Interviewer: What surface does this minibinder cover on its target, a DUF3574 domain-containing protein from Burkholderiales?

The target sequence: MQLMSNVRRRRNKMPRYLLAIFAFAAITQSGCAIHGQARCPSGEQASTNELTYFGTAKPGGVVSPEEWASYLAKSVTPRFPAGLSVWPAAGQWQSAQGSIVKEASFVLSLVYTPSEANEVAIRALVSEYKLQFQQEAVLRVKSHVCVSL

The starting binder: FRPMSENGNLKYQEELFKREREQAKDPELAKKVFDLLAEGKEDEAREIHKKNPDKLLGISPTFIELYIEFLKRKA

A model of the two together, with the target as the first chain:
Amino acid sequence: MQLMSNVRRRRNKMPRYLLAIFAFAAITQSGCAIHGQARCPSGEQASTNELTYFGTAKPGGVVSPEEWASYLAKSVTPRFPAGLSVWPAAGQWQSAQGSIVKEASFVLSLVYTPSEANEVAIRALVSEYKLQFQQEAVLRVKSHVCVSL
Amino acid sequence: FRPMSENGNLKYQEELFKREREQAKDPELAKKVFDLLAEGKEDEAREIHKKNPDKLLGISPTFIELYIEFLKRKA
Repeated sequence: MQLMSNVRRRRNKMPRYLLAIFAFAAITQSGCAIHGQARCPSGEQASTNELTYFGTAKPGGVVSPEEWASYLAKSVTPRFPAGLSVWPAAGQWQSAQGSIVKEASFVLSLVYTPSEANEVAIRALVSEYKLQFQQEAVLRVKSHVCVSL
Repeated sequence: FRPMSENGNLKYQEELFKREREQAKDPELAKKVFDLLAEGKEDEAREIHKKNPDKLLGISPTFIELYIEFLKRKA
């Protein structure tokens, strides 16, 4: 995984929107559901933080701020209405010919309880981005986290 | 991260549509919806889609619109 650090955007303050919905009935906090999942202190919910990295280069140009906003509104928020965080990033890698390639990107962060429905939802929003903006790959990175509200 | 963004290839997009309908909870119903769209029977396809949200989980109204636009580019 490569982190992009060459970002010109300065408005990266979106974490509060992740807080909306993780209230649960008194479900016990046994860590038995999934091997390797981080154990959470009492009062914290074991969850997944998914970071999804979206490149903005496309045939004939780049994904505009308006296109990105529309994608979030139509493809992401309806599937994860509890909230999302997004920040701009810069991607960089070495081509097969040895040159440095750079691309502006967006990182989408979603925090959710693992489920088949949520995996289908993540896969679907990624596929819609690929189809709309003619992308071959979107990097998905999952972390096991403990969440409190 | 290193996205692959140079592909305007209709063949690659066709494979993405195929993969998503095959991964639907009811792949035969998903195929029926896509076949109706390809036949120009949009109203019938949309009614089936609207009535079967659980069987077609992962295939959103946005996904339907993207397929319709793809079909126009293939024509």

Designer: Mainly one helix, bearing target residues R123, S127, E128, K130 and L131, and the following loop, with Q134 and E136. Two binder helices lie against this surface, while the binder's N-terminal tail reaches nearby strands. Every structure and outcome here comes from computation, not experiment.

Interviewer: Take the binder swap Q to Y at position 23. What happens?

Designer: Q23 rests against target R123 and hydrogen bonds to it. The prediction is essentially unchanged, so the starting binder remains the parent sequence. Tyrosine keeps the packing without the bond, and a new hydrogen bond from binder Y12 to target K130 may compensate.

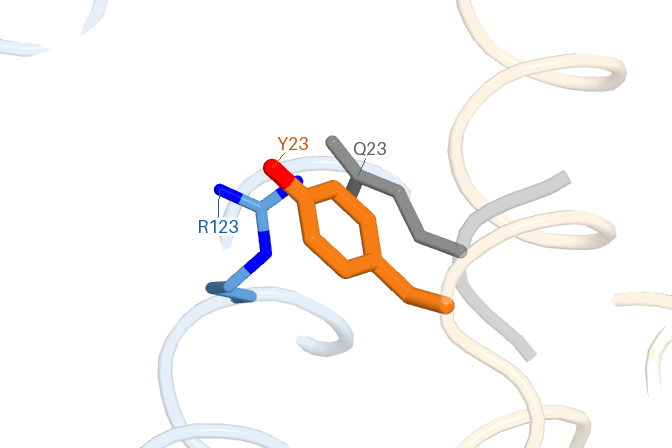
Q to Y at position 23 beside target R123, with the old side chain gray, the new orange and target residues blue. Each close-up shows one of several predicted models, with close polar atoms joined by dashes; a bond that most other predictions lack is treated as absent in the text.

Interviewer: And Y to E at position 12, with L to W at 57?

Designer: Y12 lies against target E136 and bonds to its backbone, while L57 touches target V120. The variant shows a predicted loss and cannot be placed reliably. Glutamate might repel E136, or tryptophan might be too bulky.

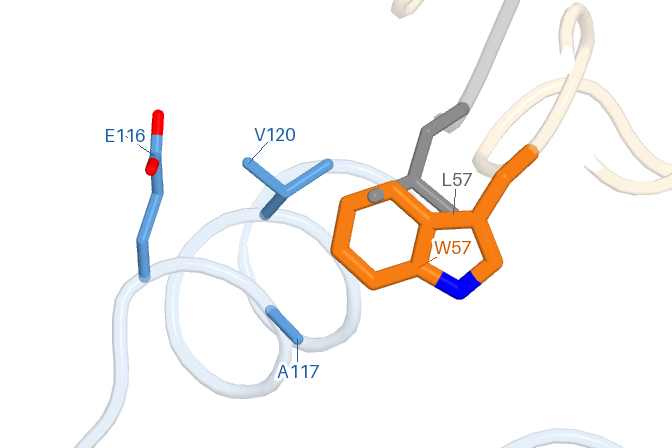
L to W at position 57, near target A117 and V120.

Interviewer: What about N to R at position 7, G to L at 8, F to W at 63 and L to I at 66?

Designer: N7 and G8 graze target loops. F63 and L66 share target E128 and touch L131 and Q132, respectively. A large predicted loss follows. Without a dependable bound structure, no single swap can be blamed.

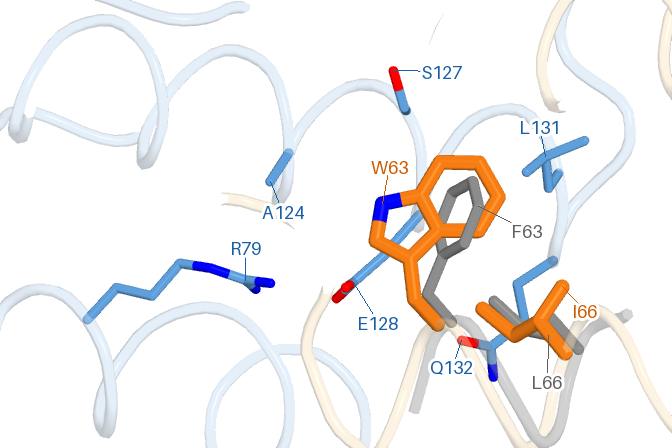
F to W at position 63 and L to I at 66, around target E128, L131 and Q132.

Interviewer: F to L at position 1, E to A at 6, E to I at 20 and T to I at 62?

Designer: F1 contacts target Y53 and L139, and E6 has no consistent partner. E20 forms a salt bridge with target R123 and a hydrogen bond with S127, while T62 meets target E128. Again the predicted loss is large, and the placement too uncertain to explain it.

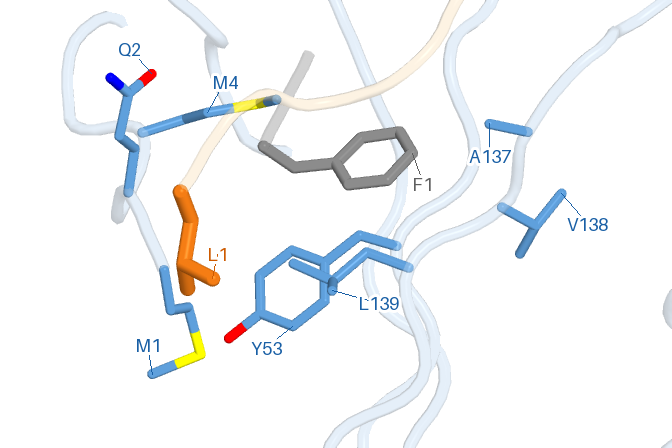
F to L at position 1, overlaid on the parent's pose near target Y53 and L139.

Interviewer: How about F to Q at position 1 with M to V at 4?

Designer: F1 sits on those same strand residues, and M4 on target E136. The prediction holds level, so the parent sequence stays. Glutamine only brushes target W93, Q135 and A137, and valine keeps the E136 contact. The phenyl ring seems dispensable at this stage.

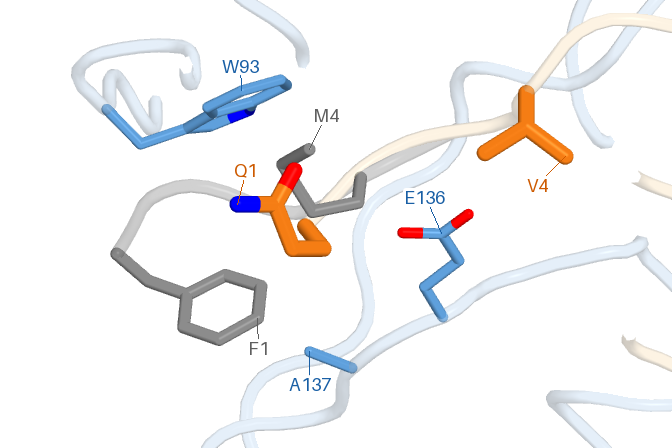
F to Q at position 1 and M to V at 4 near target W93 and E136, with the old binder overlaid on the new pose.

Interviewer: E to G at position 20, plus L to F at 57?

Designer: E20 engages target R123 and S127, and L57 meets target V120. Neither gain nor loss is predicted, and neither swap is kept. Both new residues lack steady contacts, and binder Q23 loses its bond to R123, suggesting these interactions contribute little.

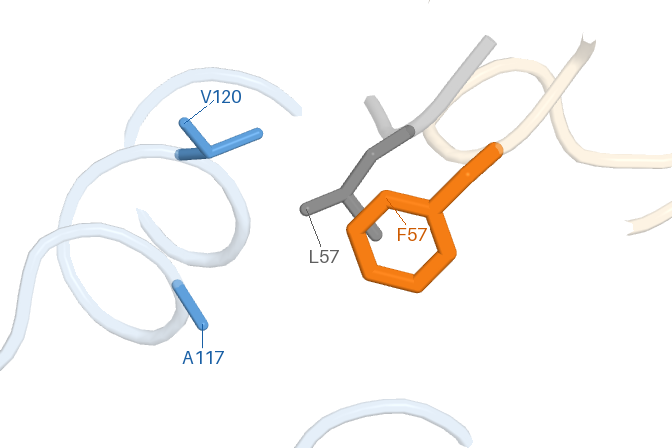
L to F at position 57, near target A117 and V120.

Interviewer: What of R to G at position 2, Y to K at 12 and T to V at 62?

Designer: The old residues lean on target W93, E136 and E128, respectively. This brings a predicted gain and becomes the parent sequence. G2 makes a backbone hydrogen bond with E136, K12 pairs with that residue's negative charge, and V62 packs against target K74 as well as E128. Any of the three could be responsible.

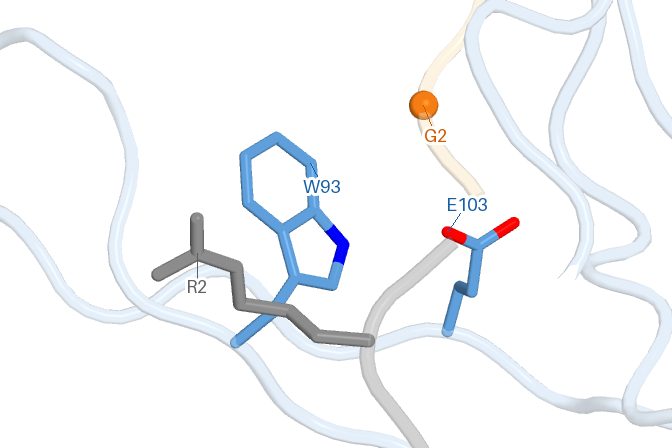
R to G at position 2 near target W93 and E103, with the old binder overlaid on the new pose.

Interviewer: F to Y at position 17?

Designer: F17 presses against target L131. The result is a predicted loss, with no trustworthy bound arrangement. The added hydroxyl may be costly to bury beside a leucine, whose side chain cannot hydrogen bond.

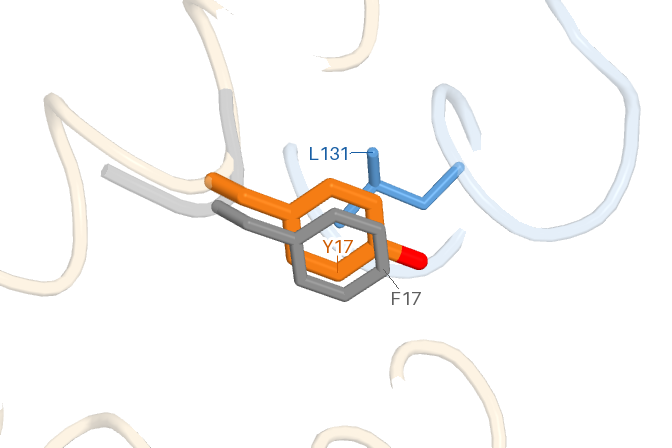
F to Y at position 17, beside target L131.

Interviewer: G to S at position 2, with R to E at 19?

Designer: G2 has its backbone bond to target E136. R19 bonds to target S127 but sits near the similarly charged K130. Together the swaps give a predicted loss. Serine makes no lasting contact, and glutamate only skims target R123. The lost bonds may outweigh any relief from repulsion.

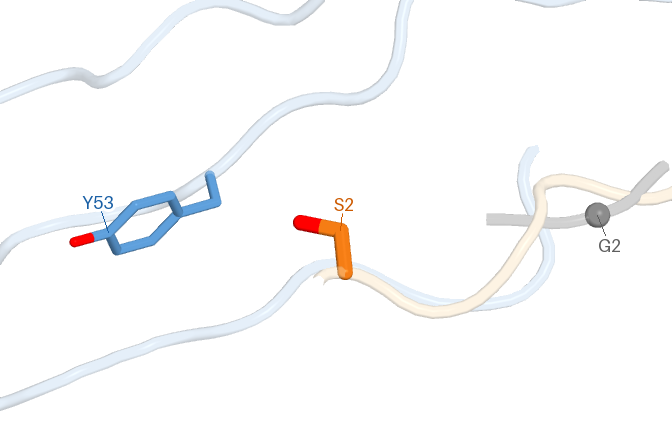
G to S at position 2 near target Y53, with the old binder overlaid on the new pose.

Interviewer: N to I at position 9 and L to I at 16?

Designer: N9 hydrogen bonds to target Q134, and L16 covers target K130 and L131. A large predicted gain makes this the parent sequence. I9 lies against Q134, I16 also reaches target S127, and binder Q13 regains a bond to the L131 backbone. Binder K12 loses its salt bridge and F63 its contact with target E128, so better nonpolar fit from one or both swaps plausibly outweighs those costs.

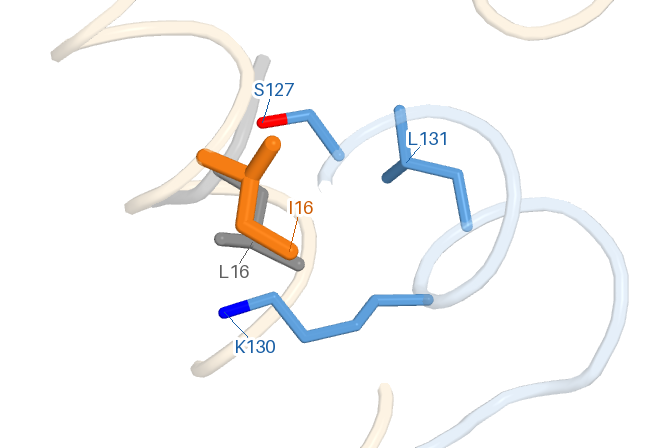
L to I at position 16, against target S127, K130 and L131.

Interviewer: Consider A to Q at position 24, L to E at 57, P to L at 61 and F to M at 63.

Designer: A24 and P61 have no regular target partners, L57 grazes target A117 and V120, and F63 rests on target L131. All four carry forward with a predicted gain. M63 lightly touches the target helix from A124 to L131, and the other positions' contacts are unchanged, which leaves the gain unexplained.

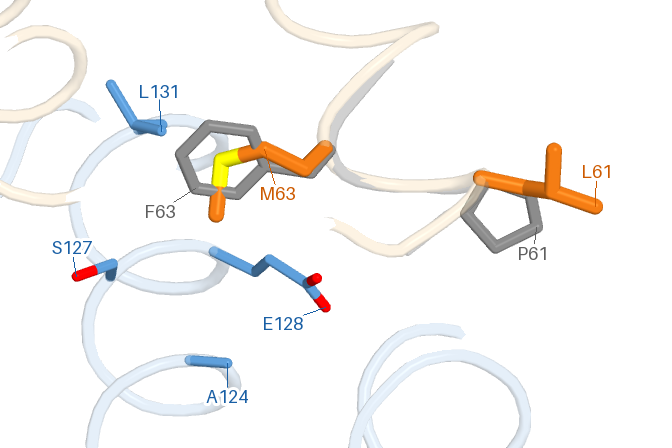
F to M at position 63 and P to L at 61, with target A124, S127, E128 and L131.

Interviewer: G to M at position 58?

Designer: G58 just reaches target V120 and A124. Here the predicted loss is large. Methionine packs against both, but binder L66 loses contact with target L131. A side chain here may wedge the surfaces apart or strain the binder's loop.

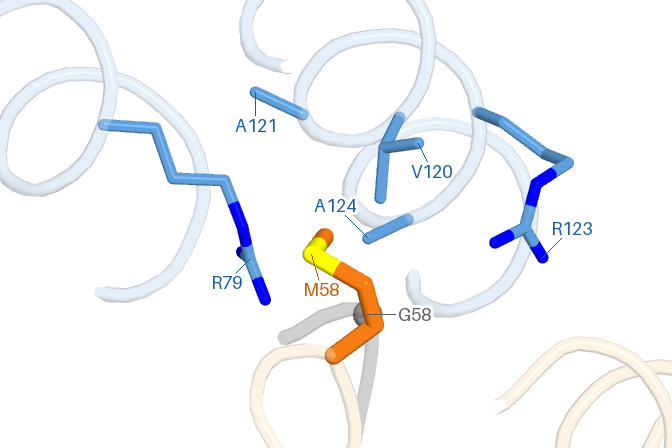
G to M at position 58, near target V120 and A124.

Interviewer: E to V at position 20?

Designer: E20 now touches target S127 and hydrogen bonds to it. The swap yields a predicted gain and is kept. Valine scarcely meets S127, but binder I9 picks up target P59, and binder M63 settles onto target L131. The benefit may be an indirect improvement in seating.

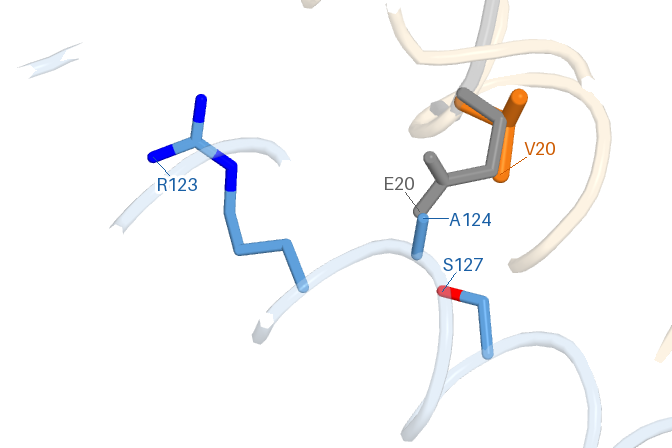
E to V at position 20, near target R123 and S127.

Interviewer: S to K at position 5?

Designer: S5 has no stable contact with the target. With a predicted gain, this variant becomes the parent sequence. Lysine only brushes target E136, yet binder G2 recovers its backbone bond there, and binder M4 adds packing and a backbone bond with target Q134. Charge attraction may help align the tail.

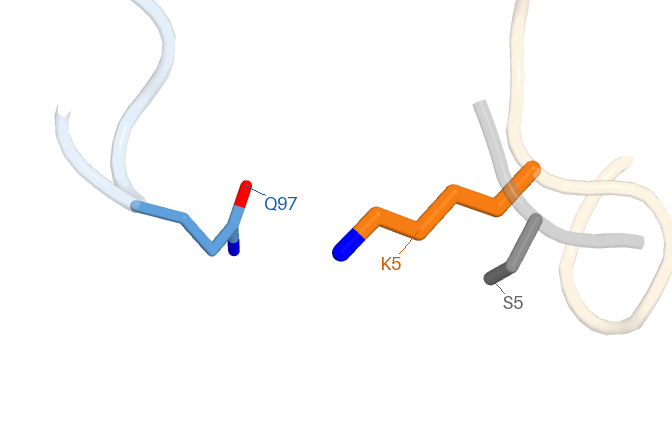
S to K at position 5, with target Q97.

Interviewer: M to Y at position 63?

Designer: M63 lies across target S127 and L131. Tyrosine produces a large predicted loss, despite broader packing and hydrogen bonds to S127 and the target's A124 backbone. The contacts don't account for this, though a rigid, polar-tipped ring may fit less comfortably than flexible methionine.

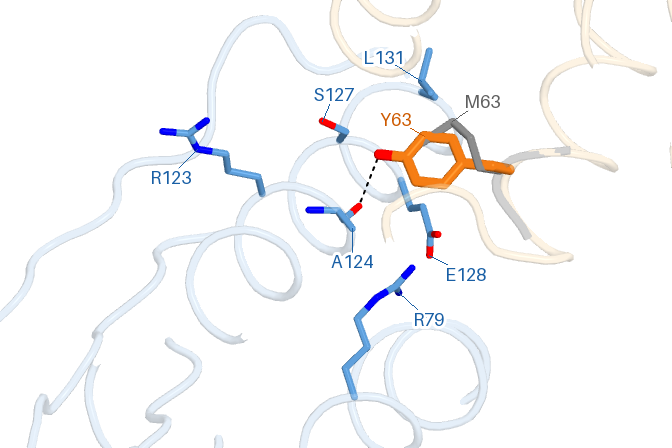
M to Y at position 63, against target A124, S127, E128 and L131.

Interviewer: F to Y at position 1, M to H at 4, Q to R at 13 and F to L at 17?

Designer: F1 now contacts target W93 and L139, and both F1 and M4 make backbone bonds to the target loop. Q13 and F17 hold target L131. The variant suffers a large predicted loss. Y1 bonds to target E103 instead, H4 retains only target E136, and R13 and L17 touch L131 without a hydrogen bond. Binder G2, P3 and K12 also lose interactions, suggesting a displaced tail, though no swap is isolated.

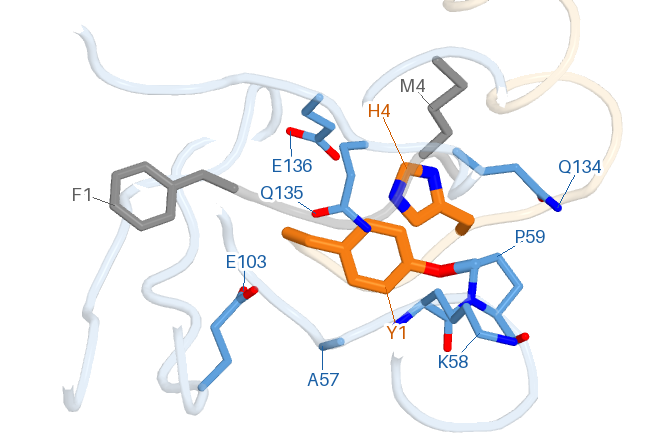
F to Y at position 1 and M to H at 4, near target E103, Q134 and E136.

Interviewer: Which design comes out best?

Designer: The parent sequence that acquired K5, with a confidently modelled interface and a large predicted gain over the start.

Its sequence: FGPMKENGILKKQEEIFKRVREQQKDPELAKKVFDLLAEGKEDEAREIHKKNPDKLEGISLVMIELYIEFLKRKA

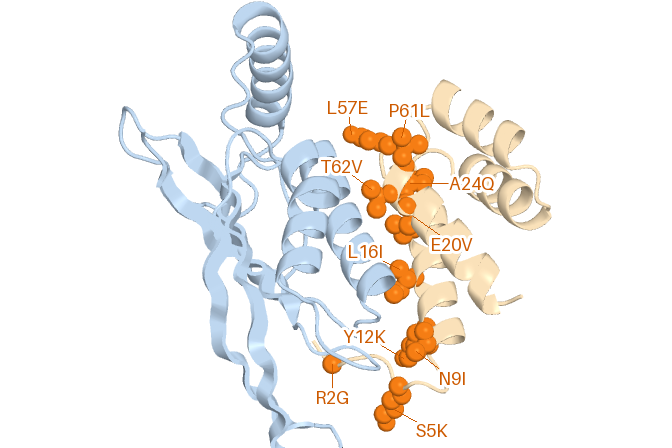
The final complex, with the target pale blue, the binder pale orange and side chains changed from the start as orange spheres.

Interviewer: So what does this target want from a binder?

Designer: The predictions favor nonpolar side chains around target L131, supplied by binder I16, F17, M63 and L66, with Q13 bonding to its backbone. Nearby, binder S60 offers a small hydrogen-bonding group to target R79 and E128, and V62 adds packing.

They also favor a tail whose backbone, at F1, G2 and M4, pairs with the target loop from Q134 to A137. Alongside it, binder I9 provides nonpolar contact and K12, its salt bridge restored, complements target E136.

They disfavor tyrosine at binder positions 17 and 63 and methionine's bulk at 58, and suggest caution about replacing G2. At both 58 and 63, extra contacts accompany a large predicted loss, so overall fit appears to matter more than how much one side chain touches.